The starting design is a 77-residue minibinder that lays two helices against the regulatory protein VirG from Hyphomicrobiales.

Target sequence: MALEAAGEEIIGFEDWKLNLSRRQLLDPEGVEVELTTGEFDMLTTFARHAGRVLTRDVLMELTRGRNLEAFDRTIDAQIVRLRRKIETDPKKPQFIKAVRGVGYVFTAKLD

Starting design: QNEDEDERELRRKIRDYFEEVREEAEEQGDRGAVRRLIEEDFDYFLFFFAEDYGFSERMVRRLFKIILREFEKRLRQ

The binder's first helix runs past the target's R73, T74 and A77, with its own E23 and E24 forming salt bridges to target R73 and R81, respectively. On its second helix, D41 pairs with target R81 and R84, F48 rests against target D76, I79 and V80, and D52 pairs with target R83. All structures and binding effects described here are computed, and none has been observed experimentally. Each step makes one mutation in the template, the best design up to that point.

## Step 1: E20N

Should E20N be adopted, the target is predicted to be held about equally tightly. On the first helix, the glutamate lies against target T74 and A77. The neutral asparagine keeps A77, leaves T74 and hydrogen bonds to target R81, an exchange that seems to balance out. The starting design remains the template.

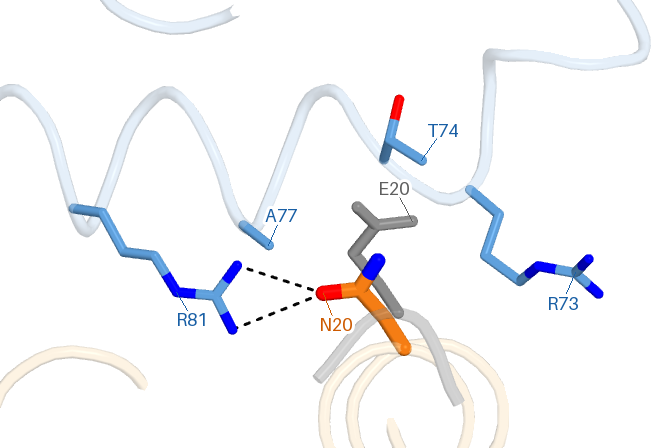
E20N, with the old side chain in gray, the new one in orange, and target R73, T74, A77 and R81 in blue. Dashes in these pictures mark polar contacts in a single prediction; some don't hold up in repeat predictions, and the text doesn't count them.

## Step 2: D16N

The D16N variant yields roughly the same predicted affinity and is not kept. Aspartate and asparagine both rest against target R73 from the first helix, which suggests that this contact does not depend on a negative charge.

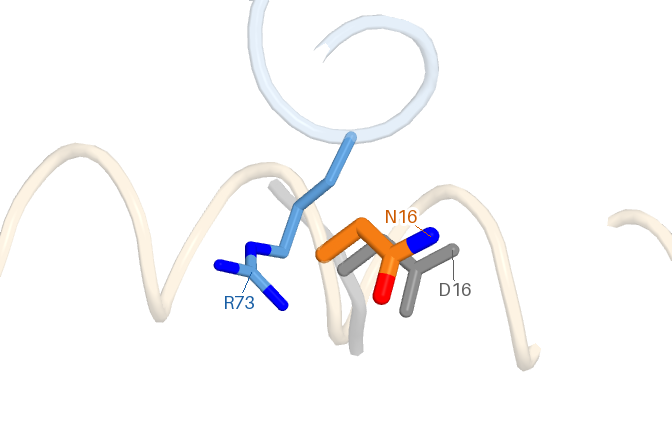
D16N beside target R73.

## Step 3: F47T

Swap in F47T and the design is expected to bind more strongly. The second-helix phenylalanine touches K91 and P93 in a target loop, whereas threonine touches only K91. Elsewhere, binder K13 gains a salt bridge to target D76. A small, polar side chain may sit more comfortably beside this loop than an aromatic ring does. F47T enters the template.

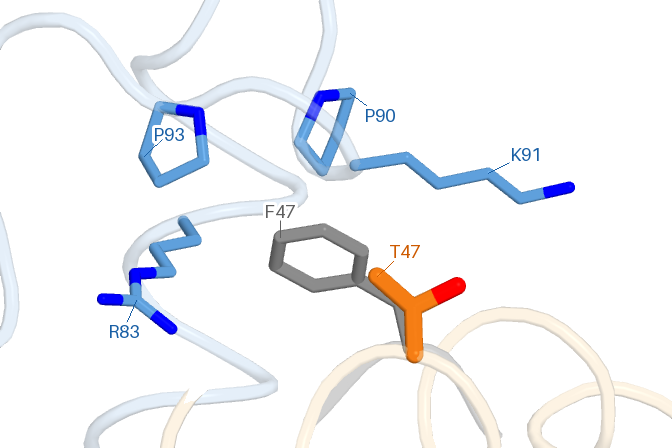
F47T with target R83, P90, K91 and P93.

## Step 4: E20S

Carrying E20S, the modelled complex appears more stable than that of the template. Serine lies against target T74, as the glutamate does in this background. Binder Y17 gains contacts with target D76 and V80, and binder E19 with target R73, while binder K13 loses its salt bridge. The shorter side chain may let the first helix settle better against the target. E20S is carried forward.

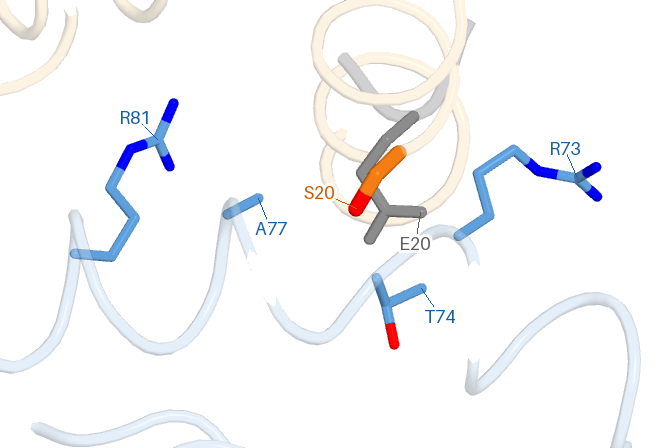
E20S with target R73, T74, A77 and R81.

## Step 5: F45M

Should F45M be adopted, a tighter hold on the target is predicted. The phenylalanine on the second helix makes no consistent contact with VirG, but methionine reaches target V80, while binder Y17 withdraws from target D76 and V80. A flexible hydrophobic chain can plausibly fit against the valine where a rigid ring cannot. F45M joins the template.

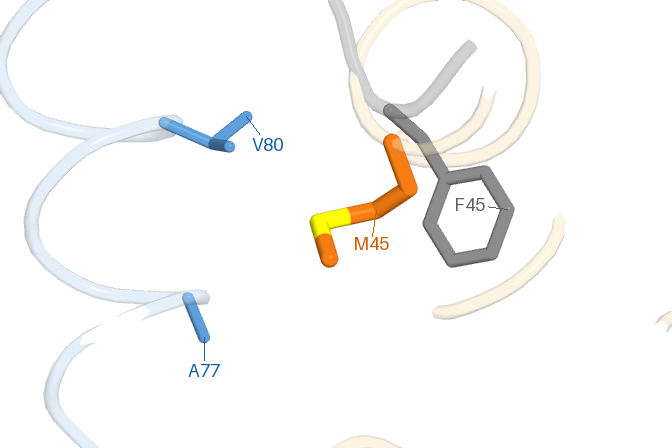
F45M near target A77 and V80.

## Step 6: D41H

The D41H variant brings a predicted loss of affinity. Aspartate forms salt bridges with target R81 and R84, whereas the largely neutral histidine only leans on R81 and hydrogen bonds to R84. Binder E23 also loses its bridge to target R73, and binder M45 its contact with target V80. Weaker charge pairing is the likely cause, and the template keeps D41.

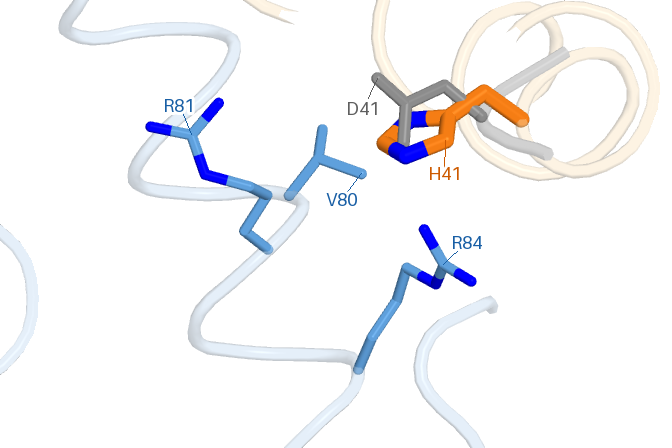
D41H with target V80, R81 and R84.

## Step 7: T47W

Swap in T47W and the result is a weaker predicted binder. Tryptophan keeps the contact with target K91 and extends to P93, as phenylalanine does, while binder D41 loses its bridge to target R81. Both aromatics fare worse than threonine, so bulk against this loop may disturb how the helix sits. The bridge from binder K13 to target D76 returns without rescuing the design. T47 stays.

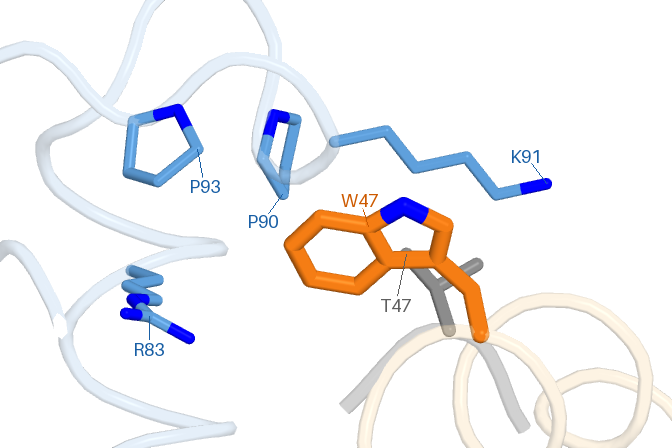
T47W with target R83, P90, K91 and P93.

## Step 8: Y53Q

Carrying Y53Q, the complex is computed to be less stable. The second-helix tyrosine hydrogen bonds to target R56 and D76 and also rests against D76. Glutamine retains only the hydrogen bond to D76. Links from binder D41 to target R81 and from binder D52 to target Y104, a salt bridge and a hydrogen bond, are lost too. Giving up R56 probably contributes, and the mutation is dropped.

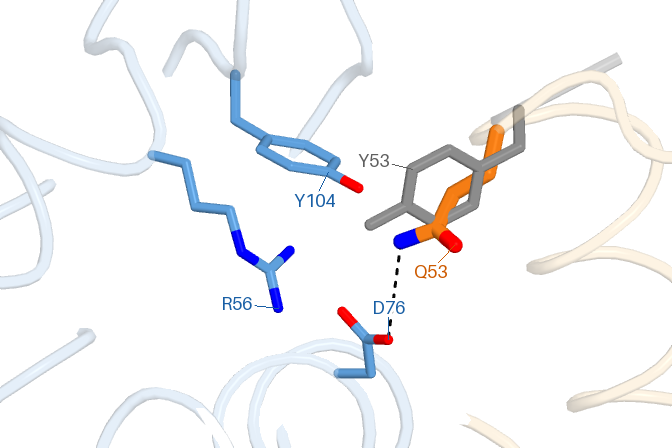
Y53Q with target R56, D76 and Y104.

## Step 9: D52A

Should D52A be adopted, the target is expected to be held far more weakly. Aspartate forms a salt bridge with target R83, lies against target A98 and Y104, and hydrogen bonds to Y104. Alanine merely grazes this region, and binder E51 loses its backbone hydrogen bond to target R100. The carboxylate seems to anchor this end of the second helix as a methyl group cannot. D52 is retained.

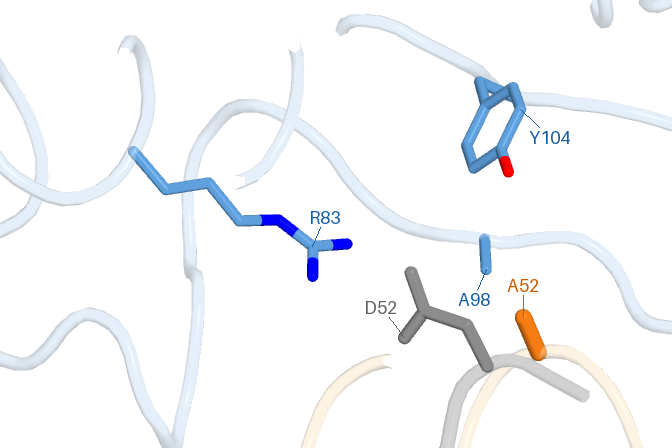
D52A with target R83, A98 and Y104.

## Step 10: D16F

The D16F variant is about level with the template in predicted affinity. Phenylalanine keeps the contact with target R73 and adds target D72, while binder R12 and K13 gain salt bridges to target D72 and D76. Losses may offset these gains, as binder S20 leaves target T74 and binder D41 no longer bridges to target R81. The template is unchanged.

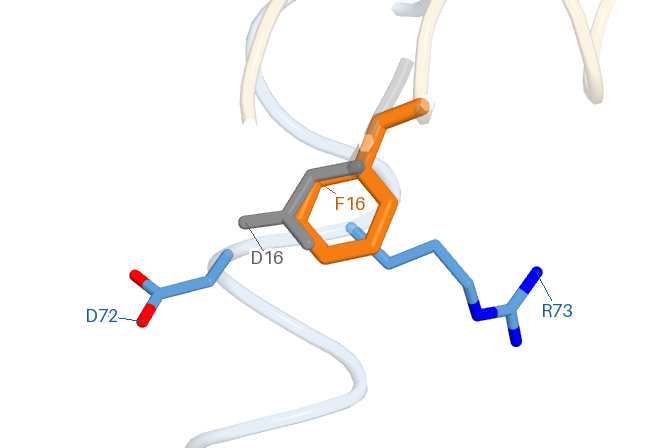
D16F beside target D72 and R73.

## Step 11: D41E

Swap in D41E and the design ends up a stronger binder by prediction. Glutamate preserves the salt bridges to target R81 and R84 and also lies along R81. Its extra methylene presumably allows a closer fit while keeping the charge that suits these arginines. D41E becomes part of the template.

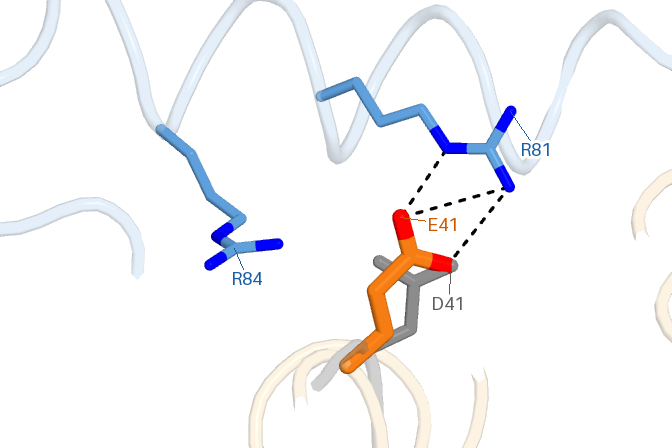
D41E with target R81 and R84.

## Step 12: E41Q

Carrying E41Q, the modelled complex appears far less stable. Glutamine still rests against target R81, but the salt bridges to R81 and R84 vanish. Since the amide is nearly the same size as the acid, the comparison points to charge as the main contribution of this position. The template keeps E41.

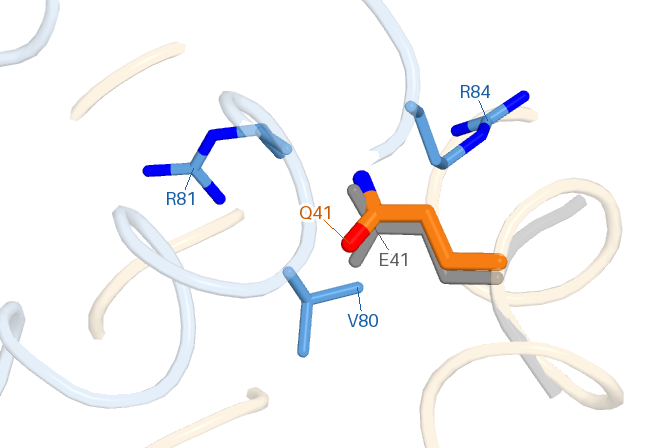
E41Q with target V80, R81 and R84.

## Step 13: D52I

Should D52I be adopted, a weaker hold on the target is predicted. Isoleucine touches target Y104 but cannot hydrogen bond to it, and it lacks the aspartate's contacts with target R83 and A98. Binder M45 and F48 gain some packing, which apparently cannot replace the polar interactions. D52 stays.

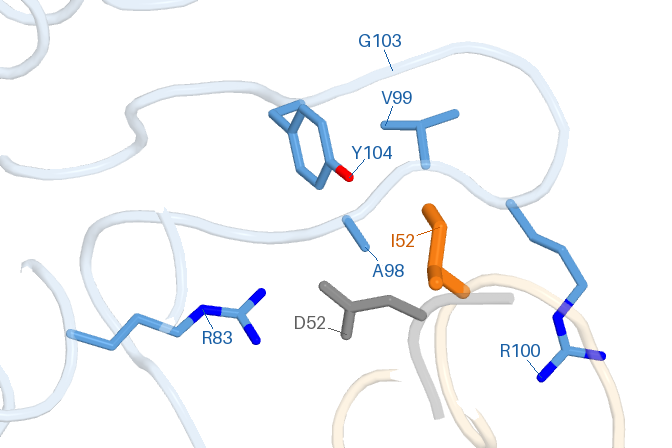
D52I with target R83, A98, V99, R100, G103 and Y104.

## Step 14: E41R

The E41R variant brings a large predicted loss of affinity. In place of the glutamate's salt bridges to target R81 and R84, arginine lies against R84 and sets one positive charge beside another. Attraction probably turns into repulsion, consistent with the other mutations that remove this acid. E41R is discarded.

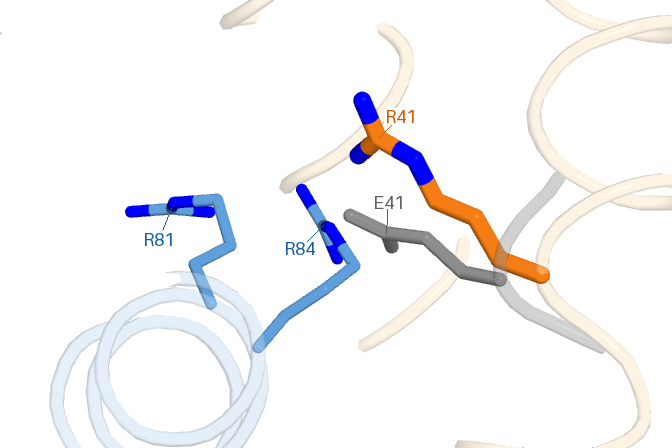
E41R with target R81 and R84.

## Step 15: L37F

Swap in L37F and the design is expected to bind much like the template. Leucine, on the second helix, only brushes target R81, and phenylalanine finds no lasting contact. The position seems too peripheral for this change to matter, and L37 is kept.

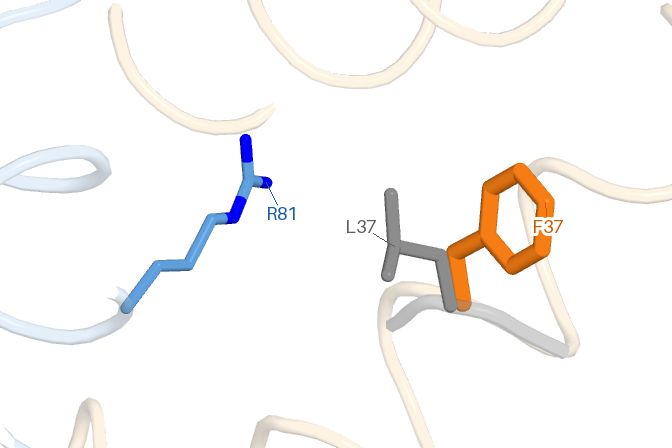
L37F near target R81.

## Step 16: Y53E

Carrying Y53E, the complex is computed to be about as stable as that of the template. Glutamate replaces the tyrosine's contacts with a salt bridge to target R56 and a hydrogen bond to target Y104. However, it sits near the like charge of target D76, and binder D52 loses its own hydrogen bond to Y104. These effects may cancel, and keeping hold of R56 could explain why glutamate is tolerated where glutamine is not. Y53 remains.

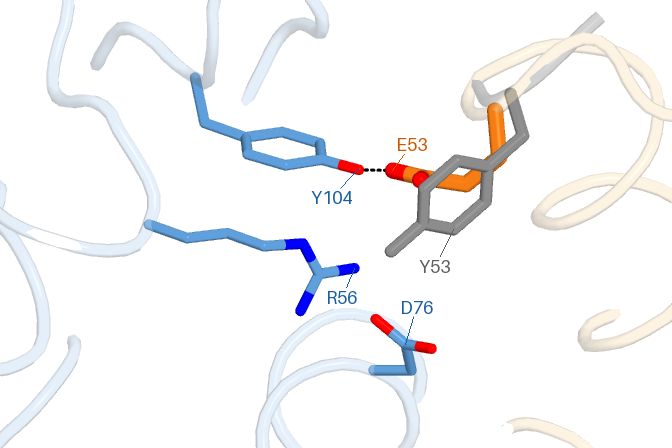
Y53E with target R56, D76 and Y104.

## Step 17: D16L

Should D16L be adopted, the target is predicted to be held about as tightly as before. Leucine rests against target R73 as aspartate does, and a new salt bridge from binder R12 to target D72 brings no clear benefit. The contact with R73 appears largely indifferent to side-chain chemistry, and the mutation is not kept.

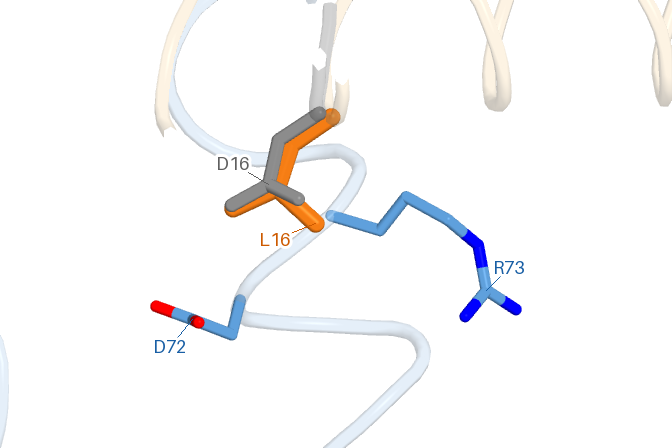
D16L beside target D72 and R73.

## The final design and what VirG favors

The best design overall carries E20S, D41E, F45M and F47T. It is predicted to bind far better than the starting design, with a confidently modelled interface.

Final design: QNEDEDERELRRKIRDYFESVREEAEEQGDRGAVRRLIEEEFDYMLTFFAEDYGFSERMVRRLFKIILREFEKRLRQ

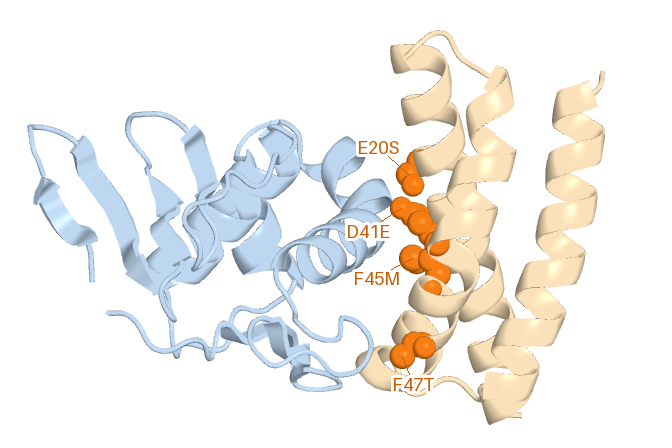
The final complex, with the target in pale blue, the binder in pale orange and the side chains that differ from the start as orange spheres.

The predictions favor a binder whose second helix presents acids to the target's arginines. Binder position 41 needs a negative charge facing target R81 and R84, preferably glutamate, while histidine, glutamine and arginine are to be avoided. Binder position 52 favors aspartate, which engages target R83 and Y104, over isoleucine and especially alanine.

Between these anchors, methionine is preferred to phenylalanine at binder position 45, where it joins binder F48, itself untested, against target V80. At binder position 47, beside the target's K91 loop, a small threonine does better than bulky aromatics. Binder position 53 appears to need a side chain that engages target R56, as tyrosine and glutamate do.

The first helix is more permissive where tested. Serine is favored at binder position 20, while position 16 accepts acidic, amide, aliphatic and aromatic side chains alike. Across the interface, the predictions favor matched charges and a good fit, and added contacts alone do not reliably improve a design.